User: The target is the antitoxin HicB from Actinomycetaceae.

Target sequence: MRVMIDVKLNRSGKWWAAEVPVGDRTFYTQGRDLAEVKMMAEDVLKMCAEDETLPNPESMEVNLVLPRAFAADIAAYRSDQEAAQVAAEKSRKTQSTLVVRLRGEGVKVADIAAMLGITKGRVSQLAKA

Starting binder: DEREAKMLLAALEFFIKKVKRALKKGKITKEELKHYKERLKEQMEEMEKQLEKMKDEELRKEFKEVLEEAEEVLEELEEAEKKQ

Here is the predicted structure of the unmutated complex.
Amino acid sequence: MRVMIDVKLNRSGKWWAAEVPVGDRTFYTQGRDLAEVKMMAEDVLKMCAEDETLPNPESMEVNLVLPRAFAADIAAYRSDQEAAQVAAEKSRKTQSTLVVRLRGEGVKVADIAAMLGITKGRVSQLAKA
Amino acid sequence: DEREAKMLLAALEFFIKKVKRALKKGKITKEELKHYKERLKEQMEEMEKQLEKMKDEELRKEFKEVLEEAEEVLEELEEAEKKQ
């Protein structure tokens, strides 16, 4: 079972500055990019293990935690992305329901295709549902 | 600010410890030597820039002490590189 170590990141000039919590201590390191700073944080764990203050470093996984300013913007992006995905799913369900209803009212396949901006083949496919 | 300066100091101190440990073990590749030298120089440069802006005399003293130690380790790395 892996234990996640939350490594807090901040921008410091051209560096990602990292706070690495190990037990009651906090170690500091830095890297020029996210891959390097993760590697440096892993080195902190390895060196703590060499000092026998951290058992089983291989069972631990570094999780990079972005600064709050970045995290808020990224969360907003992810929320928008999810909303777009949900809207697309709703549109597909609405499309199917609408095709079935319009066919039931006697609307020709060609007219439904024109009204919804889809192919006649797609209308026929949705109508079989 | 003061927190950023202290984090930079702690990061260099850790890197120095890492490099010293690697030198003591005596199994450093040529690629590792170049990497350690380049990184040490970059971290020292950043600390020197911070030192130019720093007003806290106690923290300035700490920076100068760690920079001096970093210079000594850099010389050790250069000597190790020449022997390879």
């Amino acid at each position: 079972m892996r234990v996640m170590i939350d490594v807090k990141l901040n921008r410091s000039g051209k560096w990602w500055a990292a706070e690495v919590p190990v037990g009651d201590r906090t170690f500091y390191t830095q890297g020029r990019d996210l891959a390097e700073v993760k590697m440096m944080a892993e080195d902190v764990l390895k060196m703590c293990a060499e000092d026998e203050t951290l058992p089983n470093p291989e069972s631990m996984e570094v999780n990079l935690v972005l600064p709050r300013a970045f995290a808020a913007d990224i969360a907003a992006y992810r929320s928008d992305q999810e909303a777009a995905q949900v809207a697309a799913e709703k549109s597909r369900k609405t499309q199917s329901t609408l095709v079935v209803r319009l066919r039931g009212e006697g609307v020709k396949v060609a007219d439904i295709a024109a009204m919804l901006g889809i192919t006649k083949g797609r209308v026929s496919q949705l109508a079989k549902a | 600010d003061e927190r950023e300066a202290k984090m930079l100091l702690a990061a260099l101190e850790f890197f120095i410890k890492k490099v010293k440990r690697a030198l003591k073990k005596g199994k450093i590749t040529k690629e590792e030597l170049k990497h350690y030298k380049e990184r040490l120089k970059e971290q020292m440069e950043e600390m020197e820039k911070q030192l130019e802006k720093m007003k806290d005399e106690e923290l300035r003293k700490e920076f100068k002490e760690v920079l001096e130690e970093a210079e000594e380790v850099l010389e050790e790395l250069e000597e190790a590189e020449k022997k390879q």

Advisor: All structures and effects on binding described here are computed predictions, not measurements.

User: What does Lys18Leu + Arg21Pro do to the binder?

Advisor: Predicted affinity decreases sharply. In the starting design, these first-helix residues both touch target Met47, with Lys18 forming a salt bridge to target Asp43 and Arg21 to target Glu50 and Asp51. The mutant has no reliable placement on the target. Both charges are gone and proline tends to disrupt helices, so either substitution could be responsible.

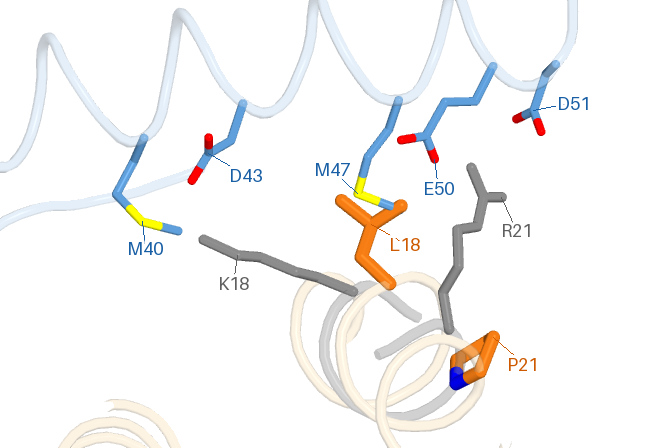
Lys18Leu + Arg21Pro is overlaid on the earlier pose near target Asp43, Met47, Glu50 and Asp51, with old side chains gray, new ones orange and target residues blue. Dashes in these pictures mark polar contacts in a single prediction; the discussion ignores those that don't recur across predictions.

User: What about Ala11Thr?

Advisor: This mutant is less likely to bind, by the model. Binder Ala11 lies against target strand residues Thr29 and Gln30, and with threonine the docking becomes uncertain. A branched side chain probably crowds this close fit.

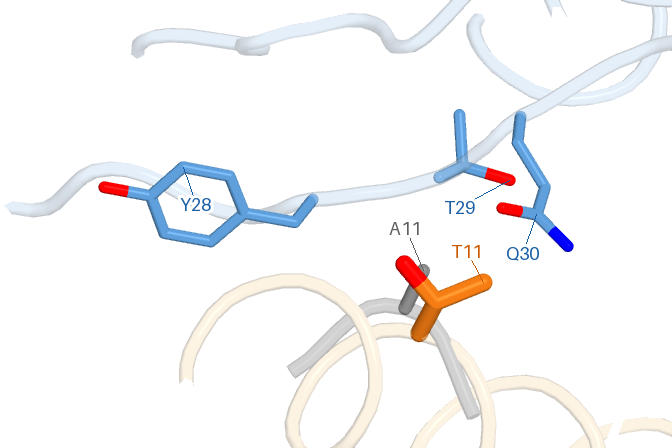
Ala11Thr is shown with target Tyr28, Thr29 and Gln30.

User: And Lys17Thr?

Advisor: Predicted affinity is essentially unchanged. Threonine keeps the contact with target Met47 but loses the salt bridge to target Asp51, while binder Glu42 gains one with target Lys14. The Asp51 pairing seems dispensable for this position. The starting design remains the running best.

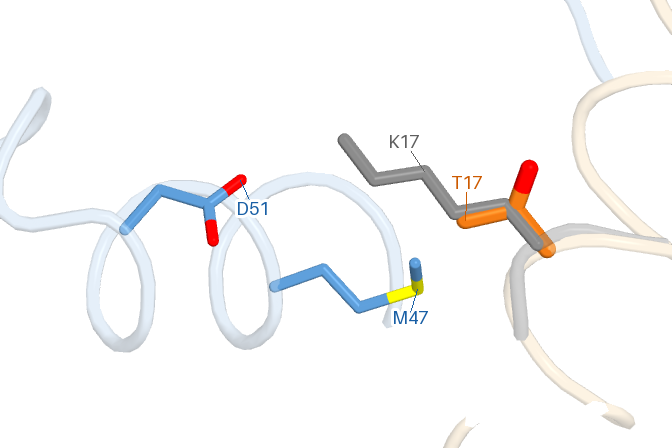
Lys17Thr is shown with target Met47 and Asp51.

User: How does Ala11Gln + Gln43His fare?

Advisor: It is predicted to bind much more weakly, and its position on the target is unresolved. Binder Gln43, in the second helix, originally rests on target Trp15. Crowding at binder position 11 would fit the threonine result, but the histidine may also contribute.

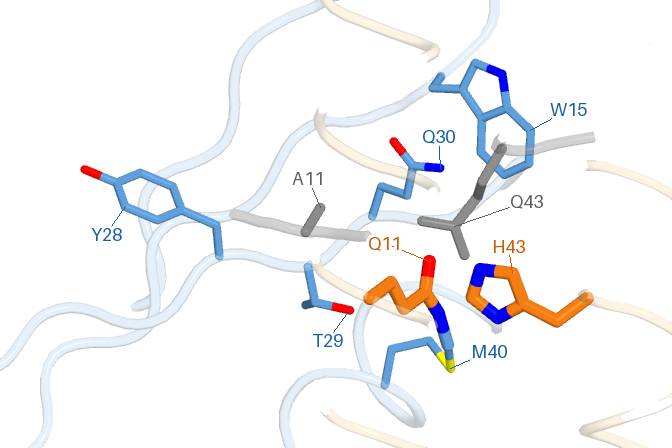
Ala11Gln + Gln43His is shown with target Trp15, Thr29 and Gln30.

User: What happens with Lys25Ile + Arg39Ser?

Advisor: Predicted binding stays about level, so neither is kept. Ile25 loses the salt bridge to target Glu50. Ser39 only grazes the target, where arginine paired with Glu36, touched Met40 and hydrogen-bonded to the Gln30 backbone. New hydrogen bonds from binder His35 to target Glu36 and binder Gln43 to target Gln30 may compensate.

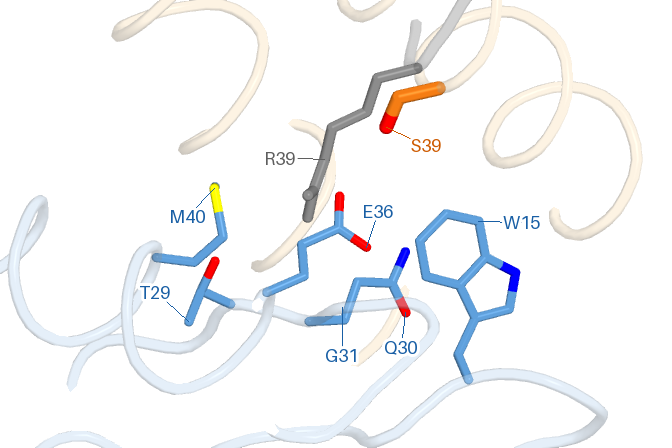
Arg39Ser is shown with target Trp15, Gln30, Glu36 and Met40.

User: And Phe14Tyr + Lys25Arg?

Advisor: The pair is predicted to weaken binding greatly, and no dependable complex emerges. Binder Phe14 sits against hydrophobic target Val44 and Met47, where an added hydroxyl could be costly. Arginine retains the charge that binder Lys25 offered target Glu50, so tyrosine is the likelier cause, though this mutant cannot separate them.

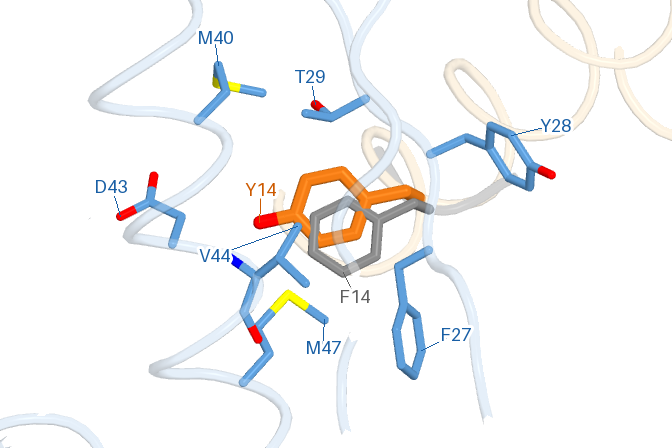
Phe14Tyr is shown with target Thr29, Met40, Val44 and Met47.

User: What does Lys17Leu + Arg39Ala do?

Advisor: This mutant is far less likely to bind, by the model, which finds no convincing pose. It removes the charges that paired with target Asp51 and Glu36. Each loss was tolerated in an earlier mutant, so the cause may be their combination or these particular replacements; the contacts do not say.

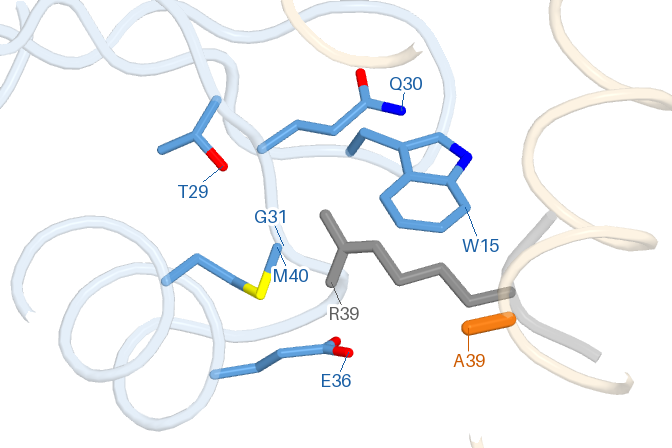
Arg39Ala is shown with target Gln30, Glu36 and Met40.

User: How about Leu8His?

Advisor: Predicted affinity increases greatly. Leucine, in the binder's first helix, merely brushed target Gln30. Histidine hydrogen-bonds to target Ser12 and Gln30 and lies against target Trp15. Its polar, aromatic ring seems well matched to two polar side chains beside a tryptophan. Binder Arg39 also shifts from target Gln30 and Met40 toward Trp15 and Arg32. This mutant becomes the running best, and further substitutions build on it.

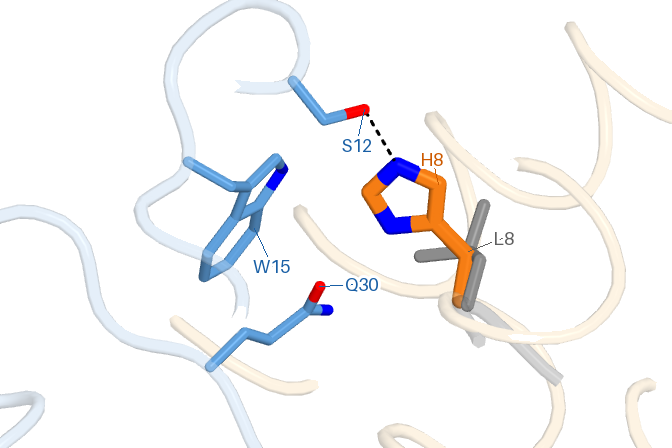
Leu8His is shown with target Ser12, Trp15 and Gln30.

User: What about Glu4Met + Phe14Leu?

Advisor: It is predicted to bind more weakly than the running best. Met4 touches target Asn10 and Ser12 but lacks glutamate's hydrogen bond to Ser12. Binder Phe14 now spans target Thr29, Met40, Asp43, Val44 and Met47, whereas leucine reaches only Met47. An underfilled site is a plausible cause, alongside the lost hydrogen bond.

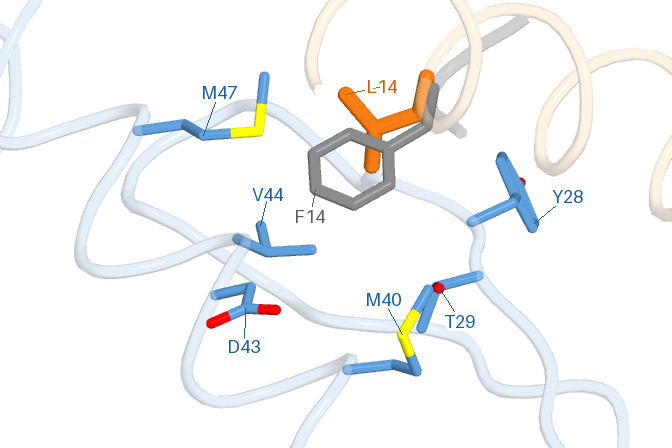
Phe14Leu is shown with target Thr29, Met40, Asp43, Val44 and Met47.

User: And Glu58Ala?

Advisor: The model shows no real change in affinity. This position is in the binder's third helix, and neither side chain makes a lasting contact with the target. Glutamate stays.

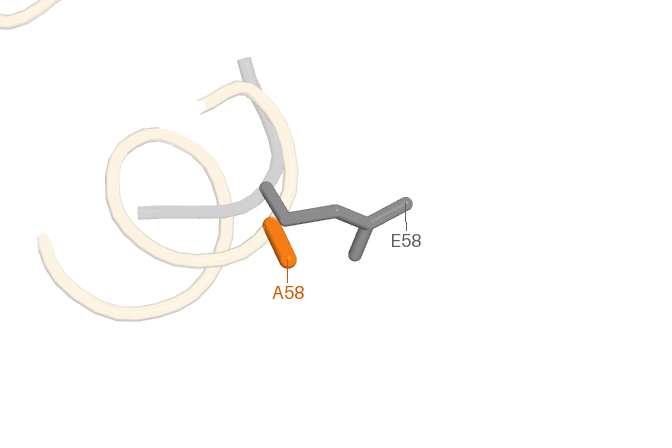
Glu58Ala is shown with no target residue near enough to draw.

User: What does His8Asn do?

Advisor: It is predicted to weaken binding. Asparagine only skims target Ser12 and Gln30, losing both hydrogen bonds and the contact with target Trp15. Polarity alone appears insufficient: histidine's reach and ring probably matter too.

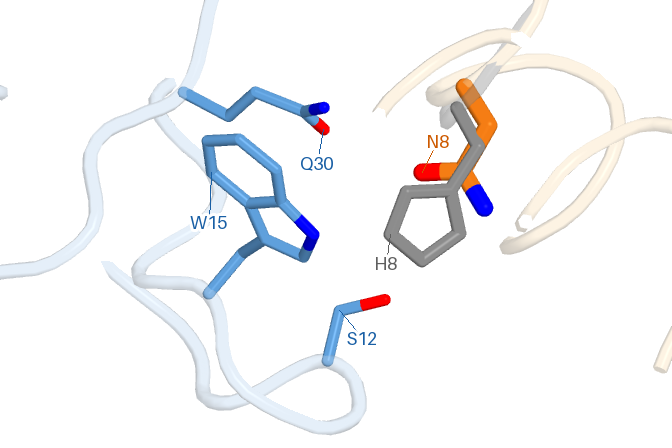
His8Asn is shown with target Ser12, Trp15 and Gln30.

User: How does Lys25Arg fare alone?

Advisor: Predicted affinity holds about steady. Arginine preserves the salt bridge to target Glu50, though binder Arg21 loses its hydrogen bond to the target Met47 backbone. The substitution is not kept, but its mildness points further toward tyrosine in the earlier pair.

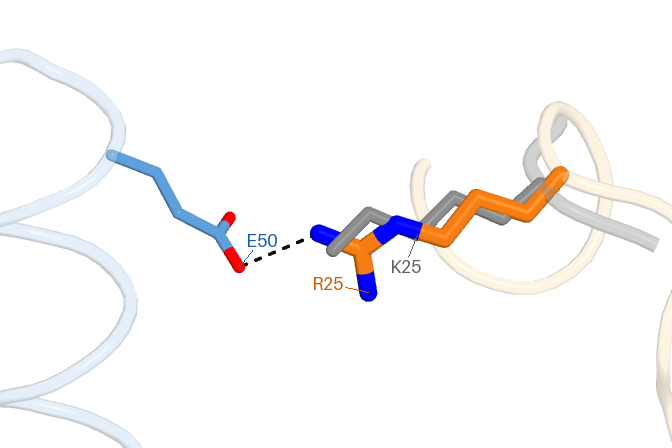
Lys25Arg is shown with target Glu50.

User: And Arg21Tyr?

Advisor: Predicted affinity decreases. Tyrosine touches and hydrogen-bonds to target Glu50, but gives up arginine's salt bridges to target Glu50 and Asp51 and its contacts with Met47. Binder Lys25 loses its pairing with Glu50 as well. This acidic stretch of target helix seems to prefer a positive charge.

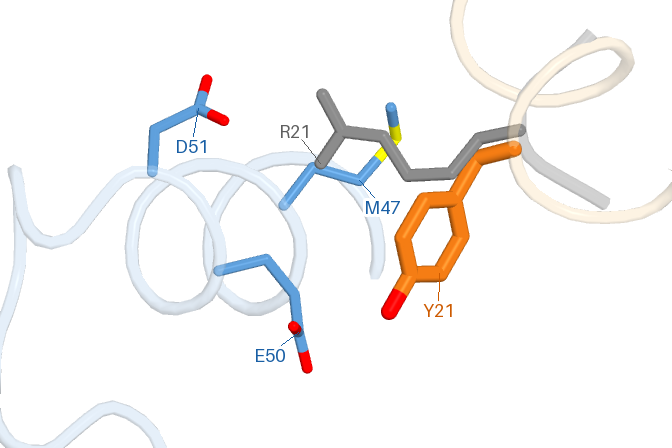
Arg21Tyr is shown with target Met47, Glu50 and Asp51.

User: What happens with Arg3Asn + Arg39Thr?

Advisor: It is about as likely to bind as the running best, by the model, and is not adopted. Asn3 loses the salt bridge to target Glu19. Thr39 loses the one to target Glu36, but hydrogen-bonds to target Arg32, where arginine had put two positive charges close together. Binder Glu42 also pairs with target Lys14. Gains and losses may cancel.

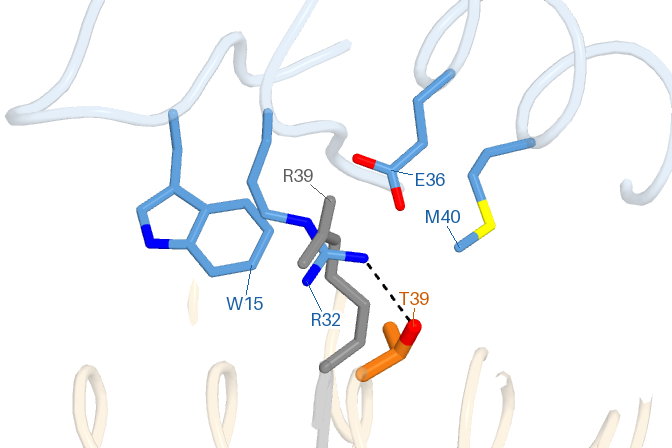
Arg39Thr is shown with target Trp15, Arg32 and Glu36.

User: What about Phe14Tyr by itself?

Advisor: It is predicted to weaken binding severely. The ring still touches target Thr29, Val44 and Met47, and the hydroxyl hydrogen-bonds to the backbone of target Asp43 and Val44. However, packing against target Met40 and Asp43 disappears, as does binder Gln43's hydrogen bond to target Gln30. The hydroxyl probably displaces the ring from a snug site, a cost the new bonds do not repay.

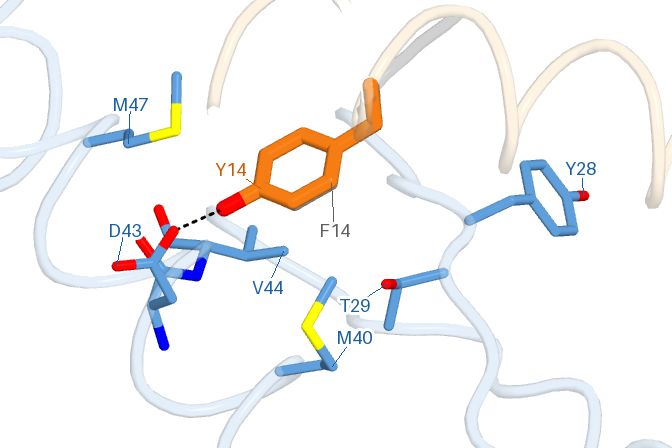
Phe14Tyr is shown with target Thr29, Met40, Asp43, Val44 and Met47.

User: And Phe14Leu + Phe15Leu?

Advisor: This mutant is predicted to bind far more weakly. Leu14 again reaches only target Met47, and Leu15 loses phenylalanine's contact with target Met40. Binder Lys18 also lets go of target Met47, and binder Glu46 of target Trp15. The smaller side chains seem unable to cover the target's hydrophobic helix face, though their separate shares are unknown.

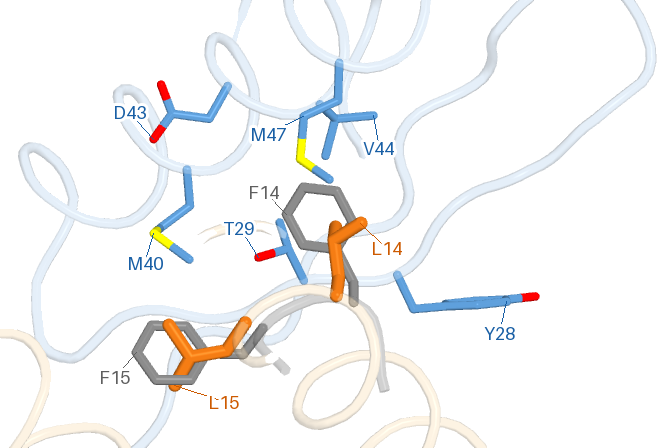
Phe14Leu + Phe15Leu is shown with target Met40, Val44 and Met47.

User: How does Lys18Ala + Arg21Ala do?

Advisor: Predicted affinity decreases steeply, with no trustworthy pose. Alanine can neither pair with target Asp43, Glu50 and Asp51 nor cover target Met47 as the long side chains did. Since alanine suits helices, losing those side chains may be enough to explain the earlier Lys18Leu + Arg21Pro result too.

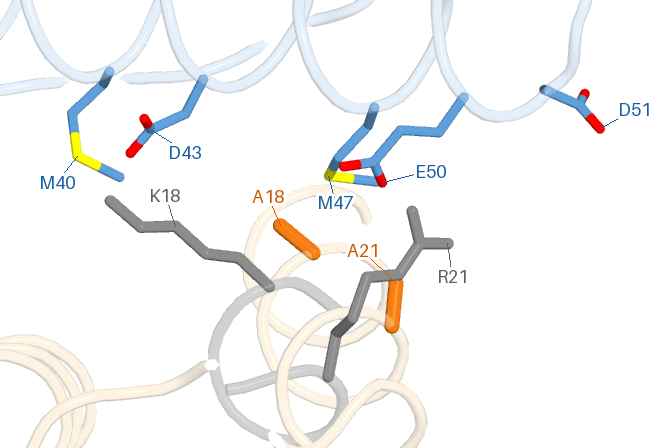
Lys18Ala + Arg21Ala is shown with target Asp43, Met47, Glu50 and Asp51.

User: What about Arg39Phe + Glu42Asp?

Advisor: The pair is predicted to strengthen binding. Phe39 gives up the salt bridge to target Glu36 but nestles against target Trp15, Gly31, Arg32, Glu36 and Met40, without arginine's like charge beside Arg32. Asp42 keeps glutamate's salt bridge to target Arg32 and adds one to target Lys14, while binder Glu46 gains a hydrogen bond to target Trp15. Broader packing and better charge matching could both help, and neither substitution is tested alone. This becomes the running best.

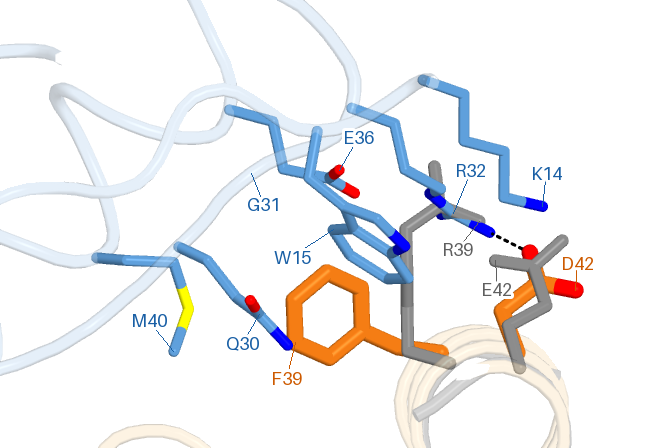
Arg39Phe + Glu42Asp is shown with target Lys14, Trp15, Arg32, Glu36 and Met40.

User: Which design is best overall?

Advisor: The one carrying Leu8His + Arg39Phe + Glu42Asp. It is predicted to bind much more tightly than the starting design, with a confidently modelled interface.

Final binder: DEREAKMHLAALEFFIKKVKRALKKGKITKEELKHYKEFLKDQMEEMEKQLEKMKDEELRKEFKEVLEEAEEVLEELEEAEKKQ

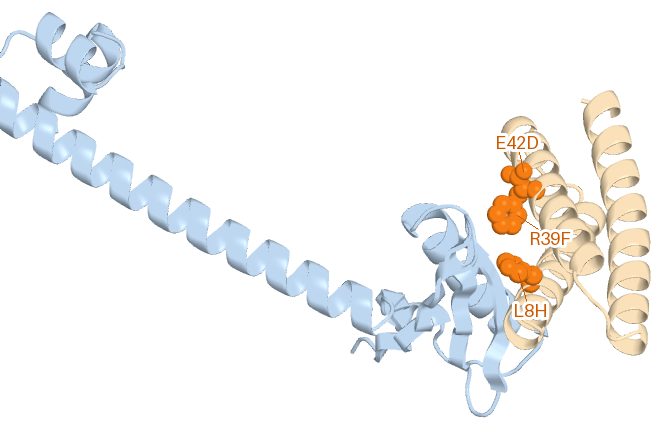
The final complex has the target in pale blue, the binder in pale orange and the side chains that differ from the start as orange spheres.

User: What does this target want from a binder?

Advisor: Along the binder's first helix, the predictions favor histidine at 8 to link target Ser12, Trp15 and Gln30, and a small alanine at 11 against the target strand. They favor phenylalanine at 14, and probably 15, over target Met40, Val44 and Met47. Long, positive side chains suit the acidic target Asp43, Glu50 and Asp51, with the evidence clearer for binder Arg21 than for Lys18, which is never changed alone.

In the second helix, they favor phenylalanine at 39 together with aspartate at 42, facing target Trp15 and the basic Lys14 and Arg32. Binder positions 3, 17, 25 and 58 tolerate some substitutions without gain.

The predictions argue against extra bulk at binder position 11, a hydroxyl or smaller side chain at 14, leucine or asparagine at 8, and loss of the positive charge at 21.